# Mutating an antibody Fv against KhpA

The target is the RNA-binding protein KhpA from unclassified Elusimicrobiota, possibly a single domain of it: MKEAMCYLLNNLLEKREQAEIEYEEQGSISRFKIKVDPADRGKIIGKDGKIIRSLRNIFSIVGRKNNKKVFIEIV

The starting Fv, with heavy (H:) and light (L:) chains each numbered sequentially and target residues left unprefixed, is: VH: QVQLVESGPEMRKPGESLKISCKTSGYSPKLSIFAWVRQLPGKGLQWMGIIFPFFDITRYHPSVQGHVTMSTDSSLTTAYLQWSSLKASDTGIYYCARYPIFLGYEPNNHSWGQGTLVTVSS VL: DIQLTQSPDSLAVSLGERATINCKSSQSLLDDDDDYYERAWYQHKSGQPPKLLFFWVDTRASGVSDRFSGSGSGTDFTLTIDNLQAEDVALYYCQHTLQFPYNFGQGTKLEIK

Every structure and binding outcome here is computed rather than measured.

Variant 1. Carrying H:phenylalanine 52 to proline, H:phenylalanine 55 to glutamate and L:tyrosine 36 to threonine, the binder forms a weaker predicted interaction than the parent sequence. In the parent, H:Phe52 rests on Ile58, H:Phe55 covers Ala4, Ile58, Phe59 and Val62, and L:Tyr36 grazes Arg53. The variant has no reliable pose, but a charge on that nonpolar helical patch is a plausible liability.

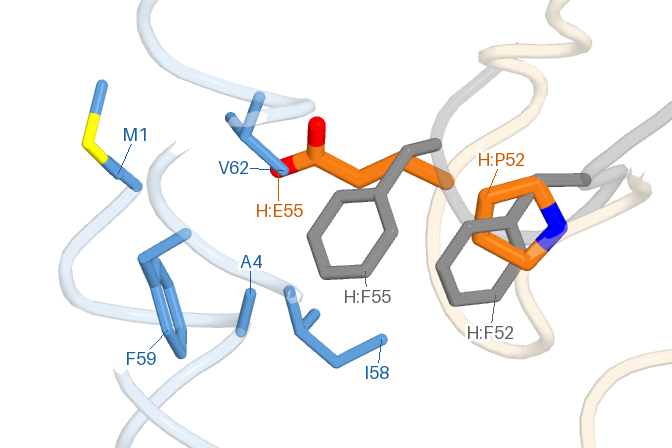
H:Phe55 to Glu and H:Phe52 to Pro near Ala4, Ile58, Phe59 and Val62, with old side chains gray, new ones orange and target residues blue. Each close-up shows one of several predicted models, with close polar atoms joined by dashes; the description keeps to bonds found in a majority of the models.

Variant 2. Bearing H:leucine 31 to isoleucine, H:phenylalanine 55 to tyrosine and H:glycine 104 to glutamine, the binder is predicted to bind less strongly. H:Leu31 normally lies against Tyr7 and Leu8, and H:Gly104 skims Lys50. The new pose is uncertain, so we can only suspect that a hydroxyl suits the patch beneath position 55 poorly.

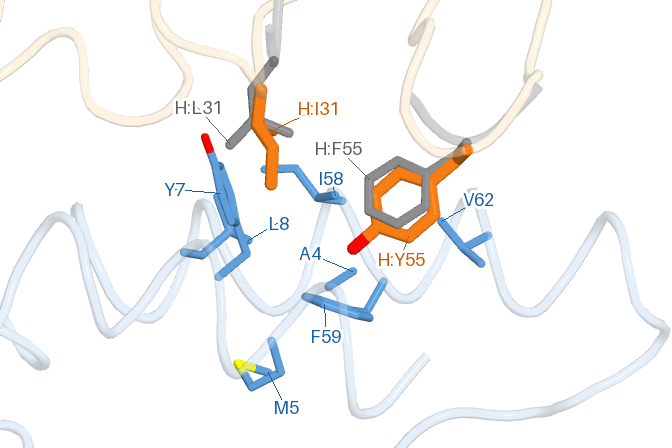
H:Phe55 to Tyr and H:Leu31 to Ile, with Ala4, Tyr7, Leu8, Ile58, Phe59 and Val62.

Variant 3. When we introduce H:leucine 31 to threonine, H:isoleucine 57 to proline and H:tyrosine 105 to tryptophan, the modelled complex is weaker. The parent sets H:Ile57 against Val62 and H:Tyr105 against Gly46 and Ile51. Proline might distort its loop, but without a trustworthy pose the cause stays open.

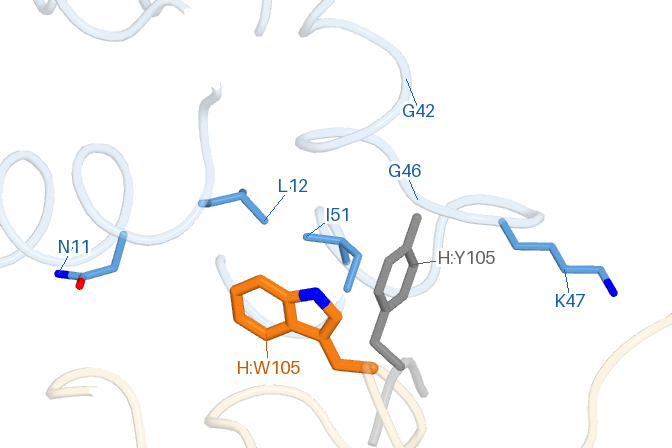
H:Tyr105 to Trp, with Asn11, Leu12, Gly46 and Ile51.

Variant 4. With H:phenylalanine 52 to alanine, H:phenylalanine 102 to tyrosine and L:tryptophan 56 to arginine, the predicted interaction is weaker than the parent's. H:Phe102 ordinarily sits among Leu12, Ile51 and Leu55, and L:Trp56 leans on Lys50. No dependable pose emerges. Each mutation could hurt: alanine offers Ile58 less surface, tyrosine brings a hydroxyl to nonpolar neighbors, and arginine faces a like charge.

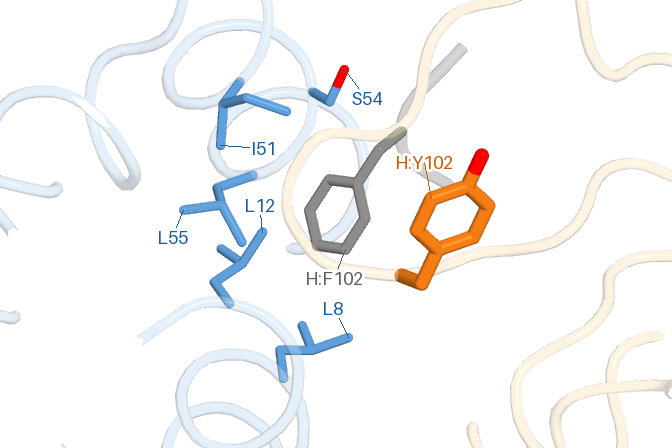
H:Phe102 to Tyr laid onto the parent's pose, with Leu8, Leu12, Ile51 and Leu55.

Variant 5. Bearing L:aspartate 31 to phenylalanine, L:aspartate 33 to glutamine and L:glutamine 99 to aspartate, the binder is expected to bind more strongly. L:Asp31 had no lasting contact, whereas L:Phe31 lies against Arg56 and Ser60. L:Asp33 only brushed Lys69 and Phe71, but L:Gln33 meets Arg56 and Phe71 and hydrogen-bonds to the backbone of Val70 and Ile72. Its longer amide, able to donate and accept hydrogen bonds, seems well suited to this strand. Position 99 still only grazes Arg64. This becomes the parent sequence.

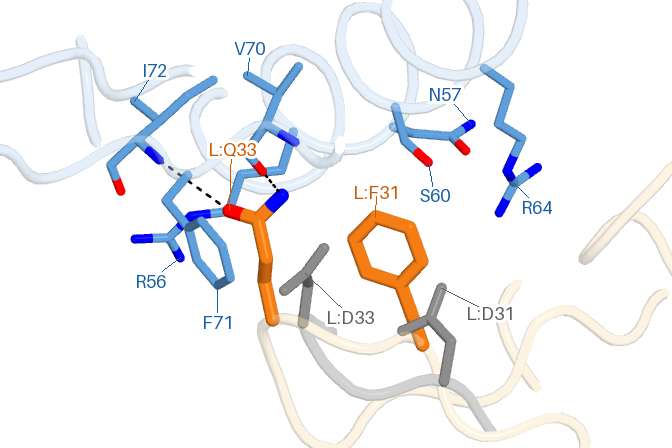
L:Asp33 to Gln and L:Asp31 to Phe, with Arg56, Ser60, Val70, Phe71 and Ile72.

Variant 6. When H:isoleucine 57 to leucine, H:leucine 103 to glutamate and L:leucine 98 to phenylalanine come in, the computed complex is weaker. In the parent, H:Ile57 touches Ile61, Val62 and Lys65, while the backbones of H:Leu103 and L:Leu98 hydrogen-bond to Ser54 and Arg64, respectively. The variant cannot be placed reliably, so its contacts offer no explanation.

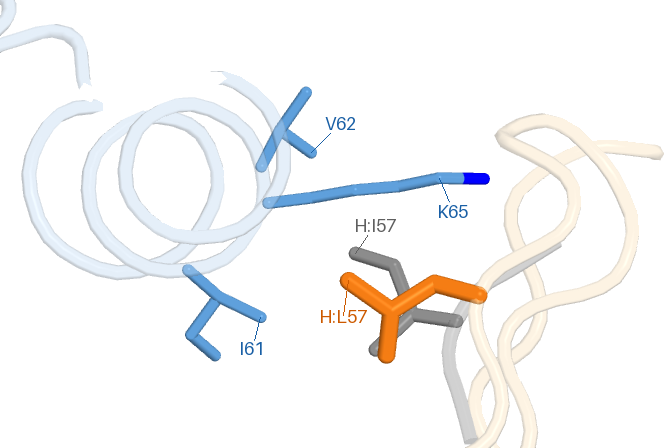
H:Ile57 to Leu, with Ile61, Val62 and Lys65.

Variant 7. Carrying H:phenylalanine 55 to arginine, H:isoleucine 57 to leucine and L:phenylalanine 100 to asparagine, the binder makes a weaker predicted interaction. These replace contacts with Ala4, Phe59, Val62 and Lys65, along with the light touch of L:Phe100 on Ile61. The pose is again unresolved, though positive charge at position 55 may fit no better than negative charge.

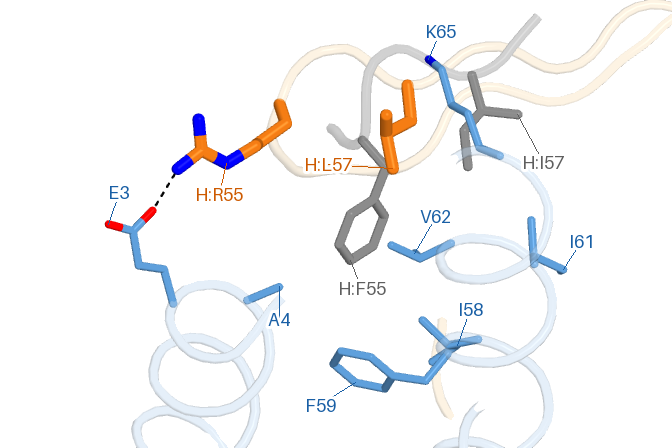
H:Phe55 to Arg and H:Ile57 to Leu, with Ala4, Phe59, Ile61, Val62 and Lys65.

Variant 8. Bearing H:phenylalanine 54 to leucine, H:phenylalanine 102 to leucine and L:glutamate 38 to leucine, the binder is predicted to bind more strongly. H:Leu54 extends its predecessor's contact with Ala4 to Tyr7 and Leu8. H:Leu102 keeps Leu12 and Leu55 and exchanges Ile51 for Leu8, while position 38 still skims Asn57. Leucine may fit these helices more closely than a flat ring. Elsewhere, H:Tyr105 gains a hydrogen bond to the Asn11 backbone, Lys65 loses its bonds to the heavy-chain backbone, and H:Arg59 approaches Lys65 despite their like charges. We carry all three mutations forward.

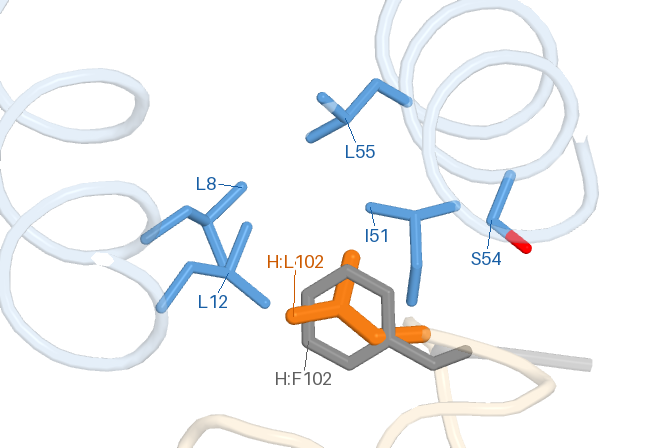
H:Phe102 to Leu, with Leu8, Leu12, Ile51 and Leu55.

Variant 9. When we introduce H:isoleucine 57 to phenylalanine, H:glutamate 106 to glycine and L:tyrosine 36 to isoleucine, the modelled complex is tighter. H:Ile57 had only grazed Val62 in this parent, but the ring reaches Ile61 and Lys65, and H:Phe55 regains Ile58. Position 106 makes no lasting contact either way, and position 36 stays against Arg53. Better coverage of the helix is a likely reason, though no mutation is tested alone. This is the new parent.

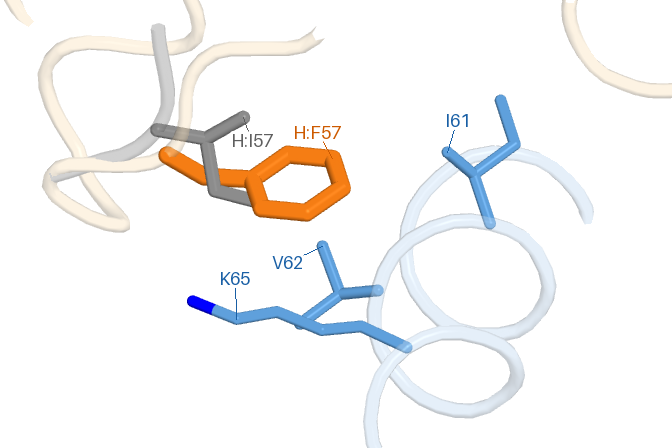
H:Ile57 to Phe, with Ile61, Val62 and Lys65.

Variant 10. Carrying H:phenylalanine 57 to valine, L:tryptophan 56 to leucine and L:aspartate 99 to tyrosine, the binder forms a far weaker predicted interaction. H:Val57 keeps Lys65 but loses Ile61, and L:Leu56 leaves Lys50 and Arg53, which the tryptophan covered. L:Asp99 had come to form a salt bridge with Arg64, whereas tyrosine merely rests there. Lost surface and lost charge pairing probably add up.

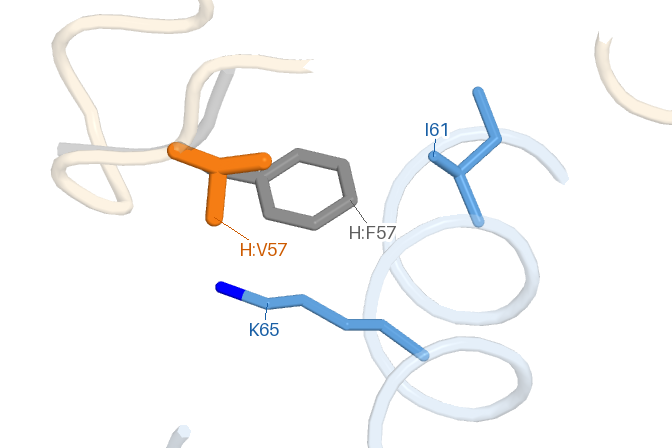
H:Phe57 to Val, with Ile61 and Lys65.

Variant 11. Bearing H:leucine 31 to serine, H:phenylalanine 52 to leucine and L:phenylalanine 100 to valine, the binder is expected to bind more strongly. Yet each site makes less contact: H:Ser31 only brushes Tyr7, H:Leu52 keeps Ile58 but drops Ile61, and L:Val100 loosens its hold on Ile61. The smaller residues may let their neighbors settle. The H:Lys30 backbone now hydrogen-bonds to Tyr7, H:Ile101 meets Leu8, and H:Leu102 trades Leu12 for Ile51. All three mutations enter the parent sequence.

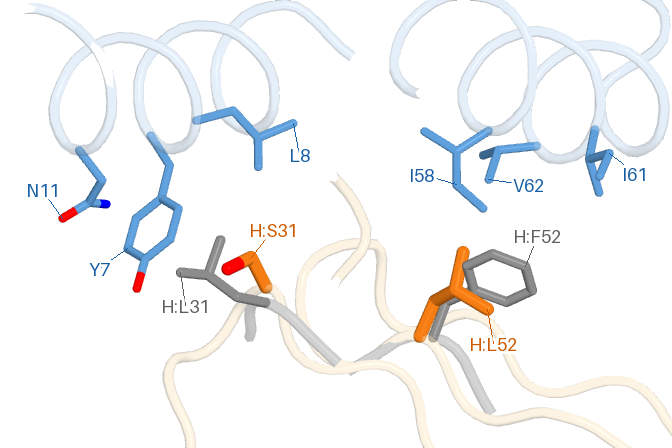
H:Phe52 to Leu and H:Leu31 to Ser, with Tyr7, Leu8, Ile58 and Ile61.

Variant 12. When H:phenylalanine 57 to isoleucine, L:threonine 97 to serine and L:aspartate 99 to isoleucine are introduced, the computed complex is weaker. Position 57 again loses Ile61, and L:Ser97 lacks the threonine's backbone hydrogen bond to Asn57. Isoleucine cannot replace the salt bridges that L:Asp99 now makes with Arg64 and Lys65. Any of these losses could contribute.

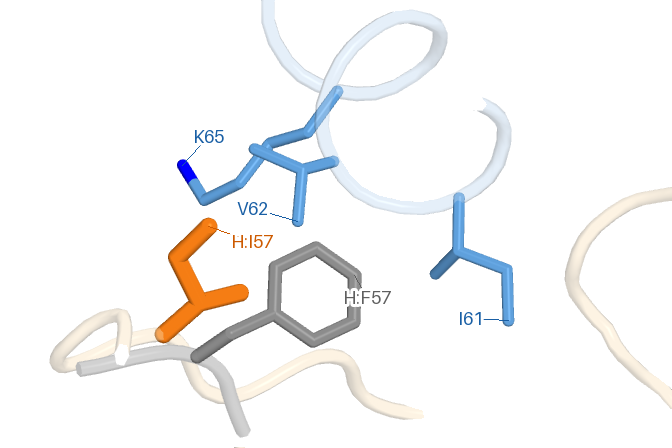
H:Phe57 to Ile, with Ile61, Val62 and Lys65.

Variant 13. With H:phenylalanine 55 to leucine, H:phenylalanine 57 to leucine and L:threonine 97 to aspartate, the predicted interaction is far weaker than the parent's. H:Leu55 holds Ala4 and Val62 but gives up Ile58 and Phe59. H:Leu57 loses Val62, and L:Asp97 only skims Asn57, without the hydrogen bond. This patch appears to need the breadth of a ring as well as nonpolar character.

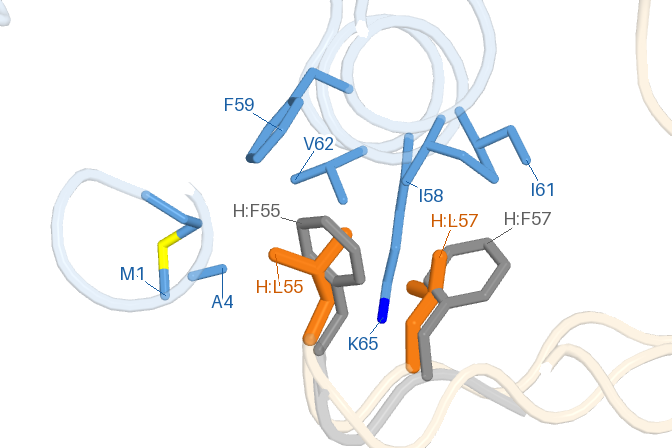
H:Phe55 to Leu and H:Phe57 to Leu, with Ala4, Ile58, Phe59, Ile61, Val62 and Lys65.

Variant 14. Bearing H:leucine 52 to isoleucine, H:tyrosine 105 to leucine and L:leucine 98 to phenylalanine, the binder is predicted to bind less strongly. Position 52 stays on Ile58, and position 105 keeps Ile51 but loses Leu12. L:Phe98 preserves the backbone bond to Arg64, yet nearby L:Thr97 releases Asn57 and L:Tyr102 leaves Ile61. The bulkier ring may disturb this light-chain loop.

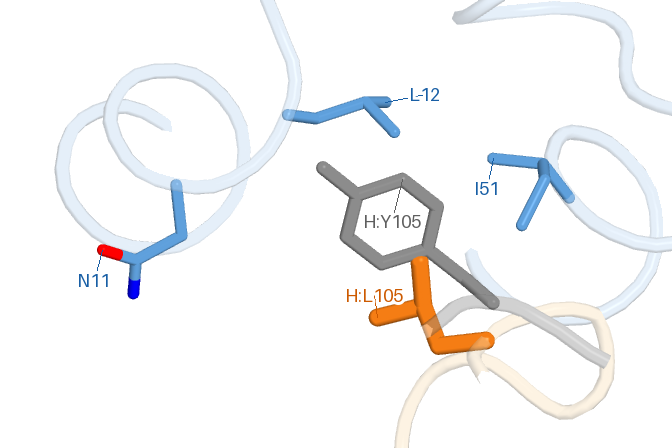
H:Tyr105 to Leu, with Asn11, Leu12 and Ile51.

Variant 15. When we combine H:leucine 52 to isoleucine and H:tyrosine 105 to leucine with L:tyrosine 102 to leucine, the modelled complex is about as tight as the parent's. H:Ile52 only brushes Ile58, and both new leucines lose steady contact with the target. H:Ile33 on Ile58 and L:Val100 on Lys65 may compensate. Since the heavy-chain mutations match variant 14, suspicion there falls on L:Phe98, although L:Leu102 could instead be offsetting a cost here. The parent stays.

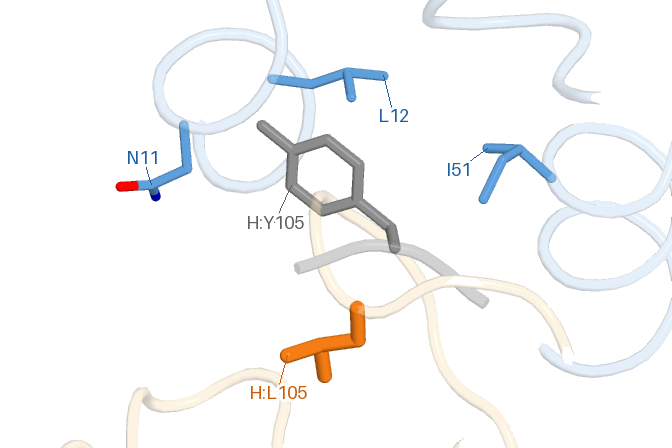
H:Tyr105 to Leu, with Asn11, Leu12 and Ile51.

Variant 16. Carrying H:lysine 30 to isoleucine, H:arginine 59 to glutamine and L:tryptophan 56 to aspartate, the binder forms a weaker predicted interaction. H:Ile30 touches Tyr7 without the backbone hydrogen bond, while H:Gln59 stays on Lys65 and removes the like-charge pairing. L:Asp56 makes no lasting contact where tryptophan spanned Lys50, Arg53 and Ser54. A broad ring seems to serve those long basic side chains better than a short acid.

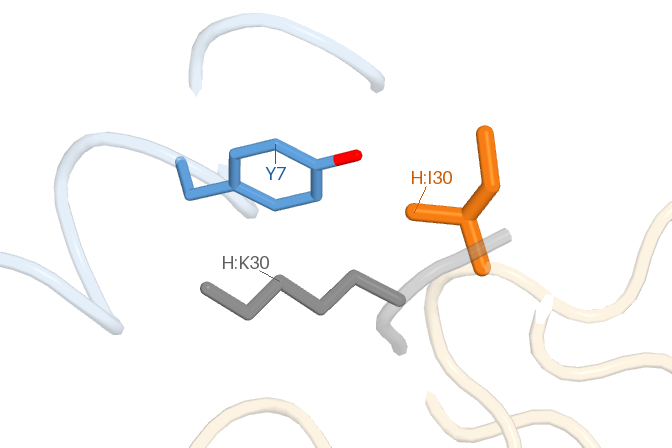
H:Lys30 to Ile, with Tyr7.

Variant 17. Bearing H:leucine 102 to valine, L:leucine 38 to glutamine and L:aspartate 99 to glutamine, the binder is expected to bind far less strongly. H:Val102 retains Ile51 but no longer reaches Leu8 or Leu55. L:Gln38 hydrogen-bonds to Asn57 and L:Gln99 to Arg64, but the salt bridges vanish, as do the backbone bonds of L:Thr97 and L:Leu98. The new bonds apparently cannot repay those losses.

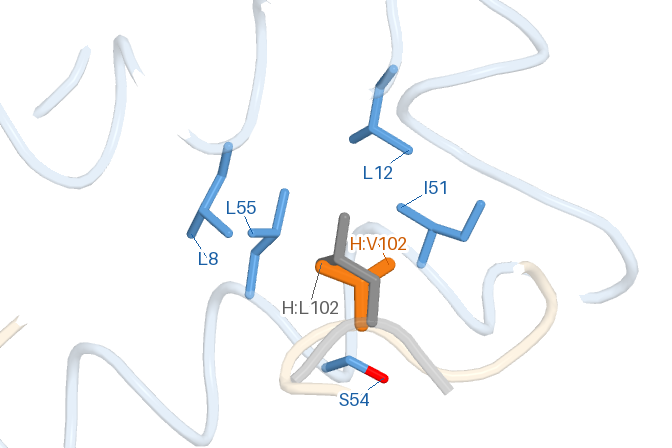
H:Leu102 to Val, with Leu8, Leu12, Ile51 and Leu55.

The best design overall is variant 11, which also inherits the mutations of variants 5, 8 and 9. It has a confidently modelled interface and is predicted to bind far better than the start.

Its sequence is: VH: QVQLVESGPEMRKPGESLKISCKTSGYSPKSSIFAWVRQLPGKGLQWMGIILPLFDFTRYHPSVQGHVTMSTDSSLTTAYLQWSSLKASDTGIYYCARYPILLGYGPNNHSWGQGTLVTVSS VL: DIQLTQSPDSLAVSLGERATINCKSSQSLLFDQDDIYLRAWYQHKSGQPPKLLFFWVDTRASGVSDRFSGSGSGTDFTLTIDNLQAEDVALYYCQHTLDVPYNFGQGTKLEIK

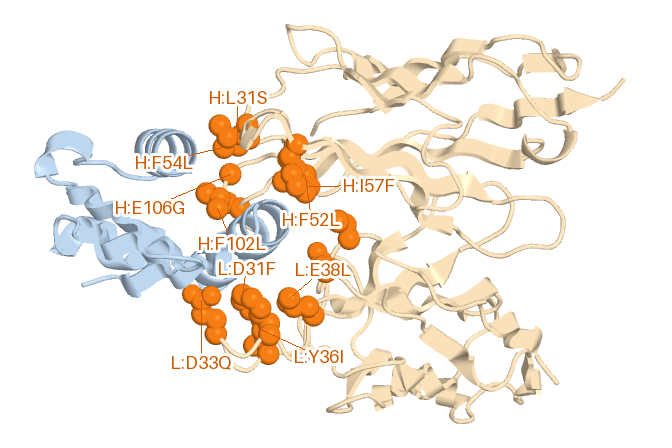
The final complex, with the target pale blue, the binder pale orange and side chains that differ from the start as orange spheres.

So what does KhpA want? Because the mutations come in groups, each preference is an inference. On the nonpolar helical face, the predictions favor phenylalanine at H:55 and H:57, covering Ala4, Ile58, Phe59, Ile61 and Val62. They favor leucine at H:54 and H:102, against Tyr7, Leu8, Ile51 and Leu55, with smaller residues than the originals at H:31, H:52 and L:100.

On the polar, basic side, they favor L:Trp56 across Lys50 and Arg53, L:Phe31 against Arg56, and L:Gln33 bonding to the strand backbone. L:Asp99 pairs with Arg64 and Lys65, beside the backbone bonds of L:Thr97 and L:Leu98.

The predictions argue against charge or a hydroxyl at H:55, losing the rings at H:55, H:57 or L:56, shortening H:102 to valine, and neutralizing L:99. The tyrosines at H:105 and L:102 look more negotiable, since replacing both leaves predicted binding about the same.